A protein surface that mixes positive charges with exposed nonpolar groups poses a double problem: a binder must cover the greasy parts while compensating any charge it takes out of water. This site on acetate–CoA ligase is such a surface, with lysine and arginine lying among valine, alanine and proline.

Target sequence: MLVTQGYYDTMDAGYMDEEGYIYVMSRVDDVINVAGHRISAGAIEESVLSHGTVADCAVVGKEDPLKGHVPLALCVLKKDISTTEEQVLEEIVKHVRQSIGPVAAFRKAVFVKQLPKTRSGKIPRSALSALVNGKPYKVSPTIEDPSIFGHIEEMLKQAL

Starting 64-residue minibinder: QSRREVFRELEEYMYEVYLKYGISEDDEKIVEFFADEIAFDFKDKGITFEETLAVLRELLRRLQ

Here is the predicted structure of the unmutated complex.
């Protein structure tokens, strides 16, 4: 049996802050392998979130026959946006490609009503990745509203 | 905007990408990958993948 401290054996290493609060740093350095290039999912999320219409975002790797993976953004839009979702998509894609570059191969976002979160506010990106790729996944009992996964699945069927 | 101006913009963009990420002429899959992504950025200006690939190959040959 390997060392049971997840800190050494997984990408889900954690740390403790000055107040003793423990953070699970699952996907701290989430990397999407795009044709051999390691692209930070977090960097894409930051770029998407900088667009004034976006309230929330999670980026996962979607399997691609030619590139291995490409990033896919699941976005929650702010209420009362003044333009169409099609125009927002075009702006987000252009914005990300300008800030990160074409190497990210970012071409697609899917708009969802909300993202699933744990009670502590963490997005379960591994489950979302499995959902996006049509793979089996389990919804952790720590997820506040598990029905969101079904709603995202329906949106993915329409968008993909 | 003339077609010559579009191809000049394409070459300038390709050079910026080359400087930032490096593109090895010897790795055909990587060359095709960048050509496809760059063509995506120029699709509304009437530039095809085949044109992008040809321009990229010529640029890389000049740059070594």
């Amino acid at each position: 049996m390997l060392v049971t401290q997840g800190y050494y054996d997984t990408m889900d290493a954690g740390y403790m802050d000055e107040e003793g609060y423990i953070y699970v740093m699952s996907r701290v350095d989430d990397v999407i392998n795009v044709a051999g290039h390691r692209i930070s999912a977090g960097a894409i999320e930051e770029s998407v979130l900088s667009h004034g219409t976006v309230a929330d975002c999670a980026v996962v790797g979607k399997e691609d026959p030619l590139k291995g993976h490409v990033p896919l953004a699941l976005c929650v839009l702010k209420k009362d946006i003044s333009t169409t979702e099609e125009q927002v998509l075009e702006e987000i894609v252009k914005h990300v490609r300008q800030s990160i570059g074409p190497v990210a191969a970012f071409r697609k976002a899917v708009f969802v009503k909300q993202l699933p979160k744990t009670r502590s506010g963490k997005i379960p990106r591994s489950a979302l990745s499995a959902l996006v790729n049509g793979k089996p996944y389990k919804v952790s009992p720590t997820i506040e509203d598990p029905s969101i996964f079904g709603h995202i699945e329906e949106m993915l069927k329409q968008a993909l | 905007q003339s077609r010559r101006e579009v191809f000049r913009e394409l070459e300038e963009y390709m050079y910026e990408v080359y400087l930032k990420y490096g593109i090895s002429e010897d790795d055909e899959k990587i060359v095709e990958f960048f050509a496809d992504e760059i063509a995506f950025d120029f699709k509304d200006k009437g530039i095809t993948f085949e044109e992008t690939l040809a321009v990229l190959r010529e640029l890389l040959r000049r740059l070594q």

All structures and binding changes described here are computational predictions, not observations.

In the starting design, binder helix 1 places Tyr13 and Val17 against target Pro102, and Tyr21 beside target Ile100 and Val103. From binder helix 2, Phe33, Phe34 and Phe40 lie against the target, while Asp36, Glu37 and Asp41 face its basic residues Lys67, Arg97 and Arg107. Each variant is made from, and compared with, the best design so far, called the parent.

## Variant 1

Taken together, F33L, E37W and F40Q appear to strongly disfavor predicted binding. All three swaps lie in binder helix 2, where the parent's phenylalanines cover nonpolar surface and Glu37 forms salt bridges with target Lys67, Arg97 and Arg107. The variant cannot be placed reliably on the target, and no single swap can be blamed.

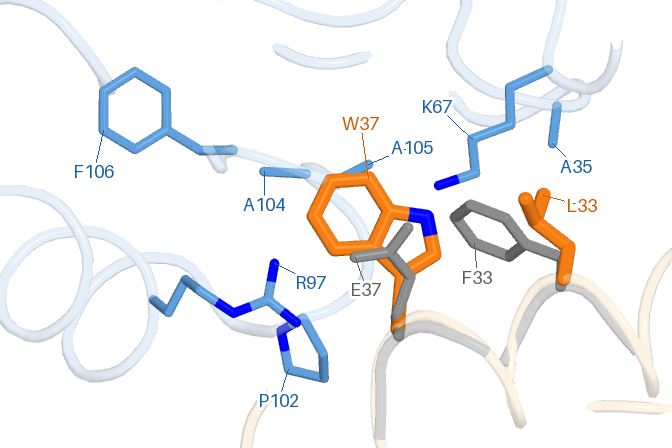
E37W and F33L laid onto the parent's pose near target Lys67, Arg97 and Pro102, with old side chains gray, new ones orange and target residues blue. Throughout, dashed lines are the polar contacts of just the one model drawn; a bond that most other predictions lack is treated as absent in the text.

## Variant 2

Upon V17F, K20R and V31I, the complex is predicted to form less readily. In binder helix 1, Phe17 keeps valine's contact with target Pro102 and adds Gly101. Binder Arg20 skims target residues Gln98 to Gly101, where lysine only grazes Ile100. Position 31 in helix 2 makes no lasting target contact either way. The broader contact does not explain the decline, which may come from any of the swaps.

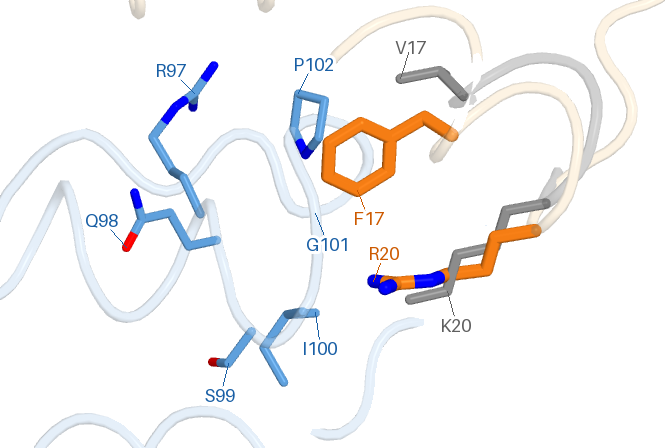
V17F and K20R beside the target stretch from Arg97 to Pro102.

## Variant 3

Against the parent, the D36W variant is judged far worse in predicted binding. Binder Asp36, in helix 2, pairs with target Lys67 and Arg107 and also makes a backbone hydrogen bond with the latter. Tryptophan merely brushes Arg107. A large neutral ring probably offers little in exchange for a carboxylate between two positive groups.

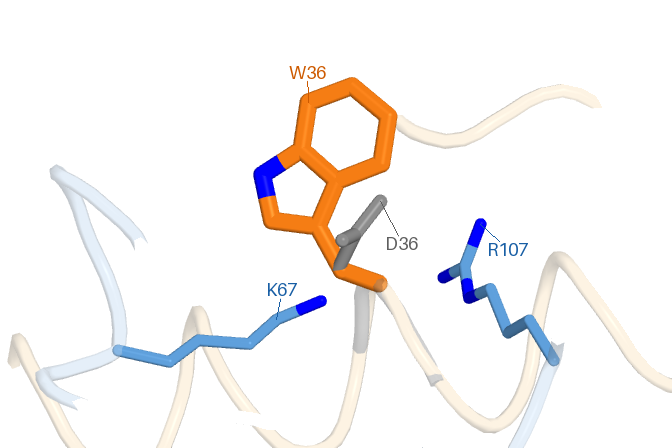
D36W with target Lys67 and Arg107.

## Variant 4

For D41E, the predicted binding outlook is strongly negative. Binder Asp41, in helix 2, forms a salt bridge with target Arg97. Glutamate keeps that bridge and also rests against the arginine, so the contacts do not explain the loss. Its extra methylene may impose a less comfortable geometry or cost more flexibility on binding.

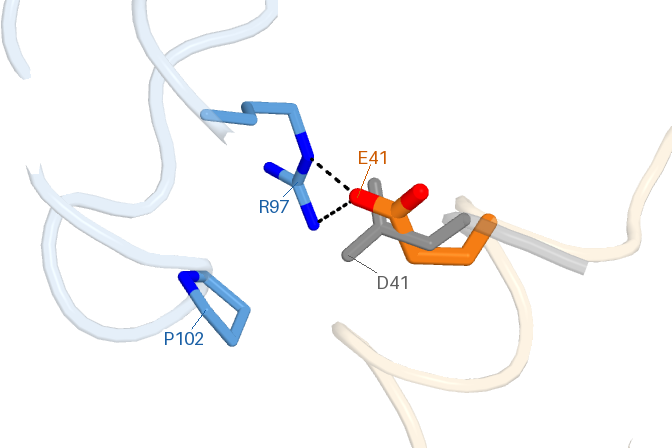
D41E with target Arg97 and Pro102.

## Variant 5

With D41L, the binder is expected to bind much less tightly. Leucine branches much as aspartate does, but has no charge with which to pair with target Arg97, and no dependable bound arrangement emerges. Approximate shape seems insufficient at this position.

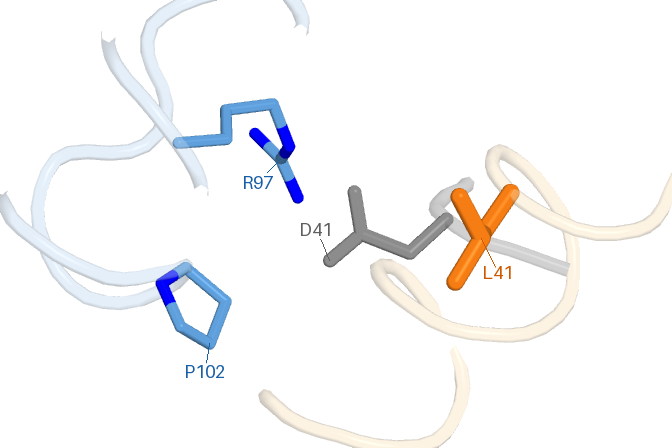
D41L laid onto the parent's pose, with target Arg97 and Pro102.

## Variant 6

Taken on its own, D36I appears to strongly disfavor binding in the model. The salt bridges to target Lys67 and Arg107 disappear along with the backbone hydrogen bond, leaving only a glancing contact with Arg107. Since isoleucine and tryptophan both fare badly despite their different sizes, the missing carboxylate is the likeliest common cause.

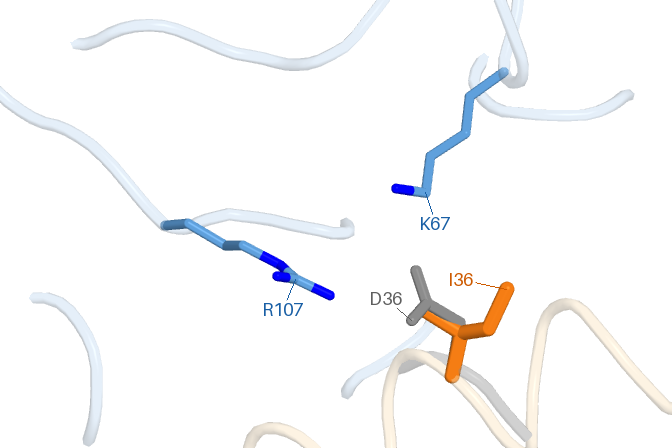
D36I with target Lys67 and Arg107.

## Variant 7

Upon D36E, E37K and D41E, the complex is predicted to form far less readily. Two of the binder's salt-bridging acids are lengthened, and the third becomes a positive charge where the parent faces target Lys67, Arg97 and Arg107. The variant's placement becomes uncertain. Repulsion is plausible, but D41E is already very costly alone, so the charge reversal cannot be singled out.

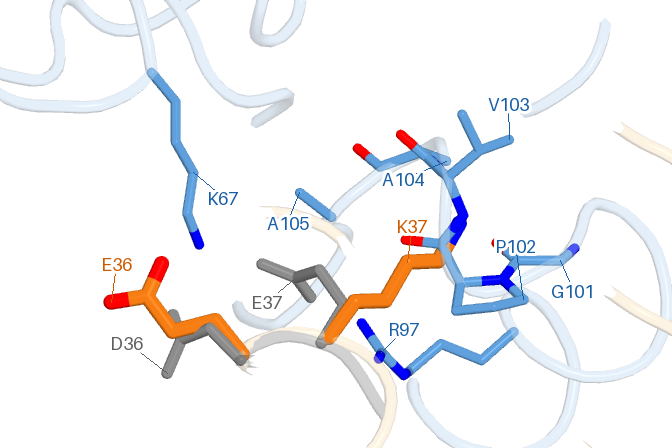
E37K and D36E laid onto the parent's pose near target Lys67, Arg97 and Pro102.

## Variant 8

The variant combining Y13M, E37L and F40W is judged far worse than the parent in computed binding. It replaces the binder ring that meets target Pro102, removes the central acid of helix 2, and enlarges the ring lying against target Val93, Arg97 and Arg107. Lost charge pairing or crowding could contribute, but there is no trustworthy bound structure in which to tell them apart.

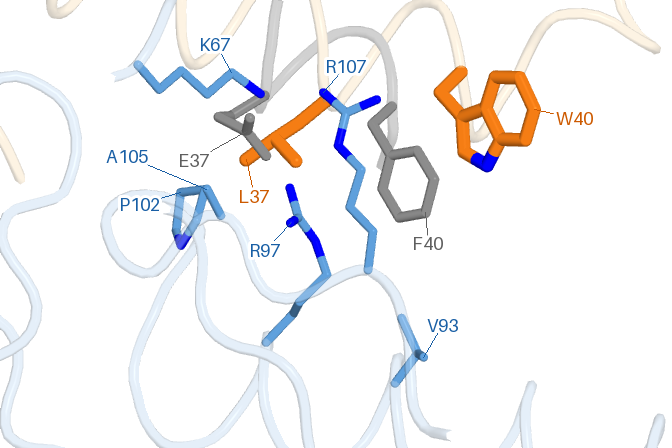
E37L and F40W laid onto the parent's pose near target Lys67, Val93, Arg97 and Arg107.

## Variant 9

For I30M, the predicted binding outlook is positive. Binder Ile30, in helix 2, lightly touches target Ala35 and His37, and methionine retains only the faint contact with His37. The contacts therefore offer no clear explanation, although an unbranched side chain generally suits a helix better than a β-branched one. The Met30 variant becomes the parent.

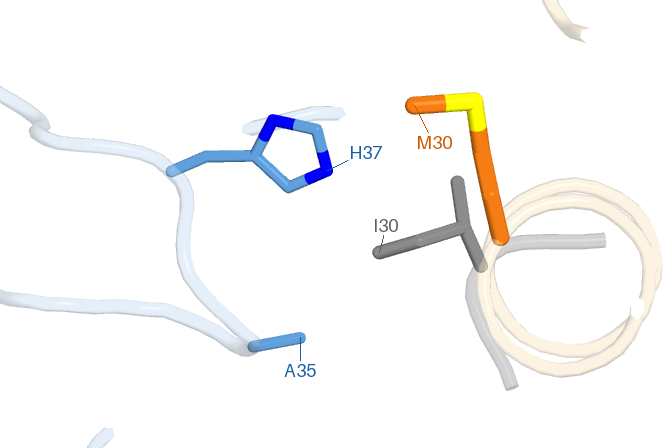
I30M with target Ala35 and His37.

## Variant 10

With F40Q, the binder is expected to bind much less tightly. Binder Phe40 lies against target Val93, Arg97 and Arg107, whereas the glutamine variant finds no convincing position on the target. An aromatic face can cover both a valine and the long side chains of arginines, a role that a flexible polar amide probably cannot fill.

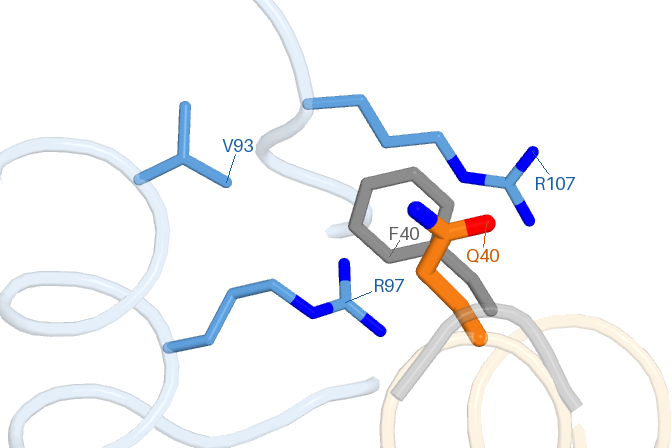
F40Q with target Val93, Arg97 and Arg107.

## Variant 11

Taken on its own, Y21N appears to favor predicted binding. Binder Tyr21, in helix 1, hydrogen-bonds to the backbone of target Ile100 and leans on Val103. Asparagine loses the bond and scarcely reaches Val103, while elsewhere binder Asp41 settles against target Arg97. The local losses do not explain the gain; perhaps the smaller residue lets the binder seat differently. Asn21 is carried forward with Met30.

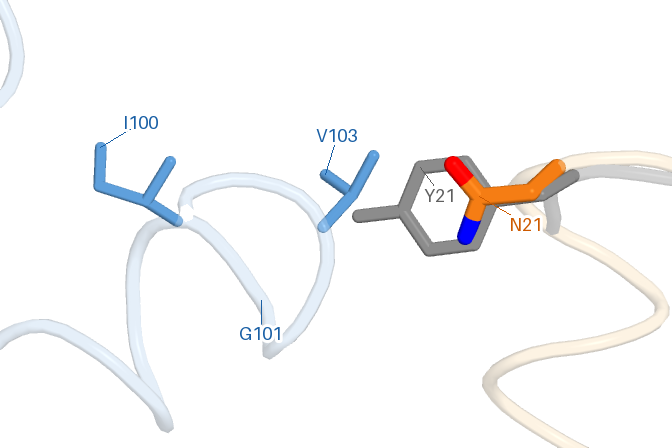
Y21N with target Ile100, Gly101 and Val103.

## Variant 12

Upon D41P, the complex is predicted to form far less readily. The swap removes the binder acid that now both pairs with and rests against target Arg97, and the bound arrangement is no longer well defined. Proline also lacks a backbone amide hydrogen and may distort helix 2. Together with glutamate and leucine, it suggests that both the charge and the length of aspartate matter.

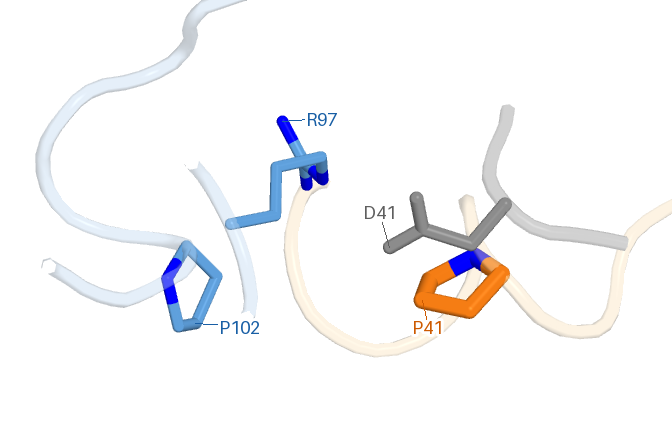
D41P with target Arg97 and Pro102.

## Variant 13

Against the parent, the variant with E16R, E25K and M30N is judged better in predicted binding. Binder Asn30 hydrogen-bonds to target His37, which methionine only grazes. Binder positions 16, in helix 1, and 25, in the loop, have no persistent target contact before or after. The new bond is a plausible reason, but the charge reversals could affect the binder's fold or overall electrostatics, so the gain belongs to the set. All three swaps pass into the parent.

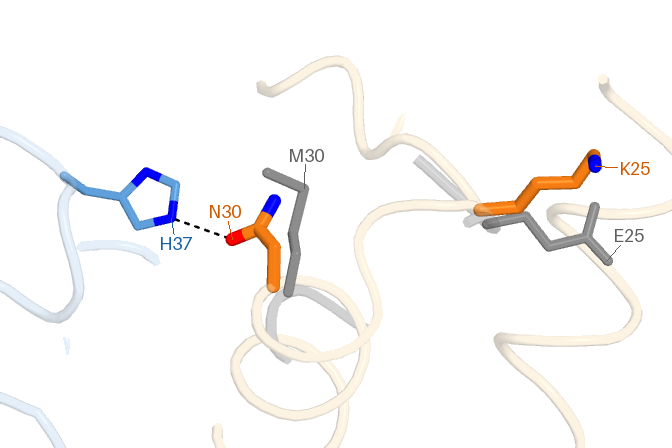
M30N and E25K, with target His37.

## Variant 14

For N30H, the predicted binding outlook is negative. Binder His30 still hydrogen-bonds to target His37 and also presses against it, so no lost contact accounts for the result. The rigid ring may satisfy the bond less comfortably than the compact amide does. The parent keeps Asn30.

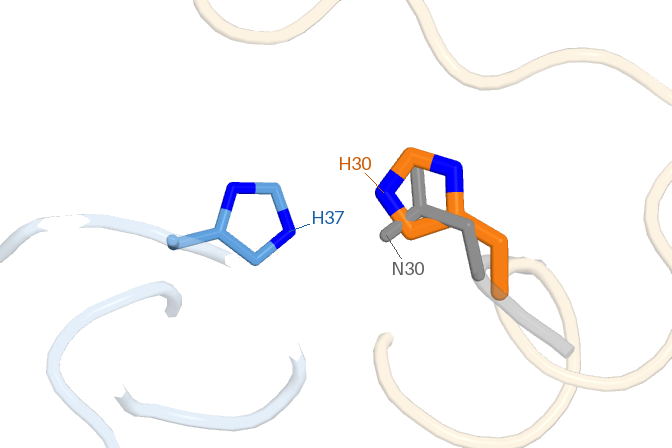
N30H with target His37.

## Variant 15

With F40L, the binder is expected to bind much less tightly. Leucine retains contact with target Arg107 but gives up Val93 and Arg97. Binder Asp36 also loses its salt bridge to target Lys67 and its backbone hydrogen bond with Arg107. New contacts from binder Lys20 to the target Ser99 backbone, and from binder Asn21 to target Val103, do not compensate. The phenyl ring seems both to span its patch and to steady the neighboring charge pairs.

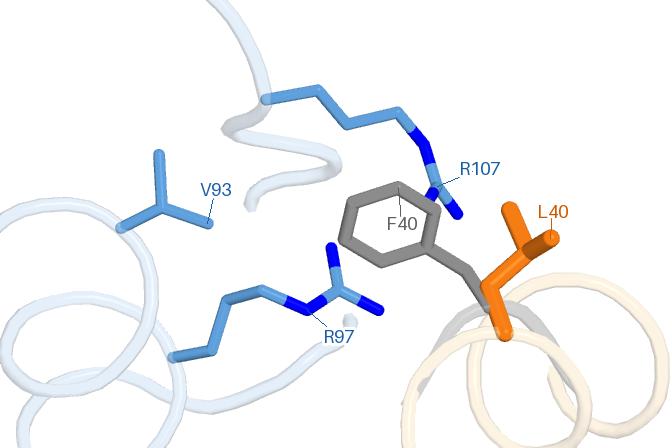
F40L with target Val93, Arg97 and Arg107.

## Variant 16

Taken on its own, V17W appears to disfavor predicted binding. Tryptophan extends the contact from target Pro102 to Ile100 and Gly101, and binder Asn21 closes onto target Val103. However, binder Lys20 loses the hydrogen bond it makes in the current parent to the target Ile100 backbone. A bulky ring may displace its neighbors, which would also fit the earlier variant containing Phe17.

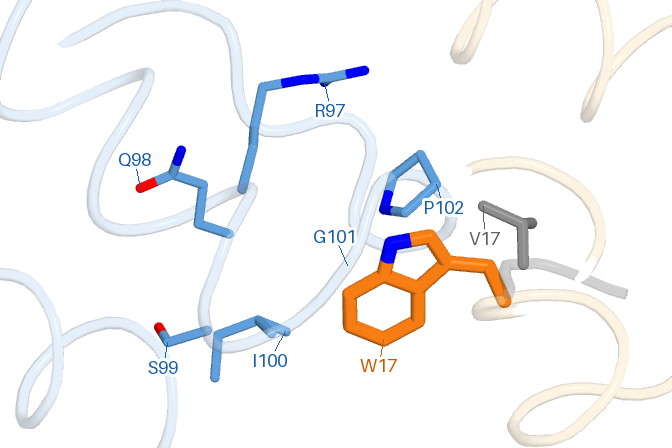
V17W with target Ile100, Gly101 and Pro102.

## Variant 17

Upon F33L, the complex is predicted to form far less readily. Binder Phe33 nestles among target Val34, Ala35, His37, Lys67, Val103 and Ala105. Leucine reaches only Lys67, and closer contact between binder Asn21 and target Val103 does not make up the difference. This patch apparently needs the breadth of the ring as well as its nonpolar character.

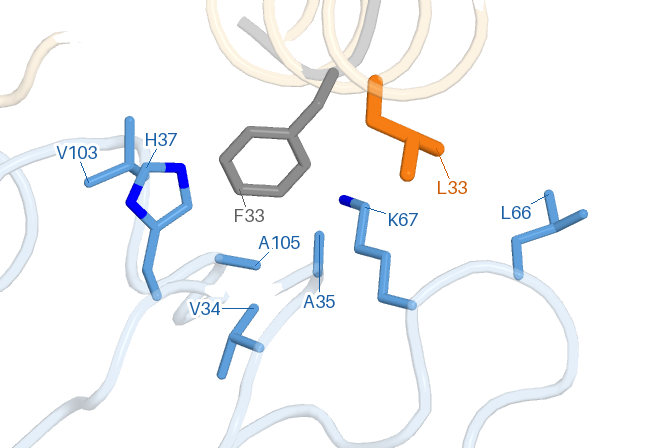
F33L with target Val34, Ala35, His37, Lys67, Val103 and Ala105.

## Variant 18

The variant combining Y13G, K20H and E37Q is judged far worse than the parent in computed binding. Glycine removes the binder side chain covering target Pro102 and may loosen helix 1, while histidine replaces the lysine bonded to the target Ile100 backbone. Glutamine keeps the shape of binder Glu37 without the charge behind its salt bridges. No reliable complex results, and the effects cannot be separated.

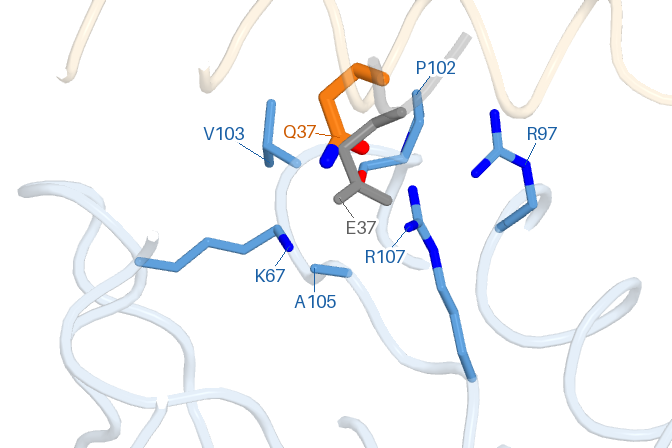
E37Q with target Lys67, Arg97, Pro102 and Arg107.

## What the predictions favor

The best design is variant 13, which differs from the start by E16R, Y21N, E25K and I30N. It has a confidently modelled interface and is predicted to bind far better than the starting design.

Final sequence: QSRREVFRELEEYMYRVYLKNGISKDDEKNVEFFADEIAFDFKDKGITFEETLAVLRELLRRLQ

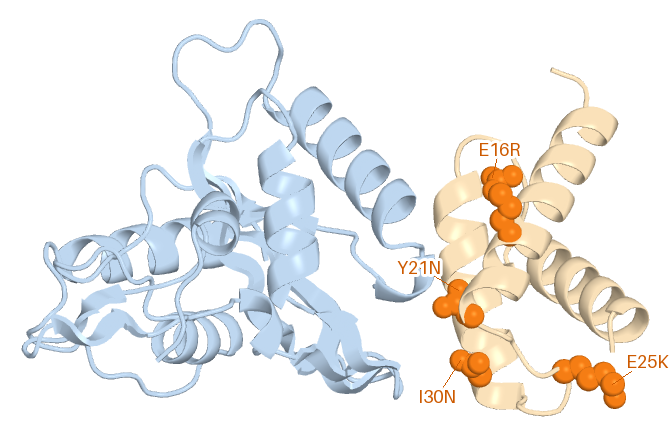
The whole final complex, with the target pale blue, the binder pale orange and side chains that differ from the start as orange spheres.

The predictions favor an interface carried by aromatic and acidic residues on binder helix 2. Phe33 spans the target patch around Val34 and Val103, with binder Phe34 alongside, and Phe40 covers target Val93 and the adjacent arginines. Leucine is a poor substitute at 33 or 40. Binder Asp36, Glu37 and Asp41 answer target Lys67, Arg97 and Arg107. Position 36 resists nonpolar replacement, and position 41 prefers aspartate even to glutamate. The case for Glu37 rests on its contacts and on combined swaps only.

Around this core, the predictions favor compact binder side chains: valine at 17 beside Tyr13 on target Pro102, asparagine at 21 and, as part of a combined change, asparagine at 30 facing target His37. Binder Lys20 appears to need room to reach the target backbone. The changes to avoid are removing the acids, shrinking the rings at 33 and 40, and adding large rings at 17 or 30, where extra contact comes with weaker predicted binding.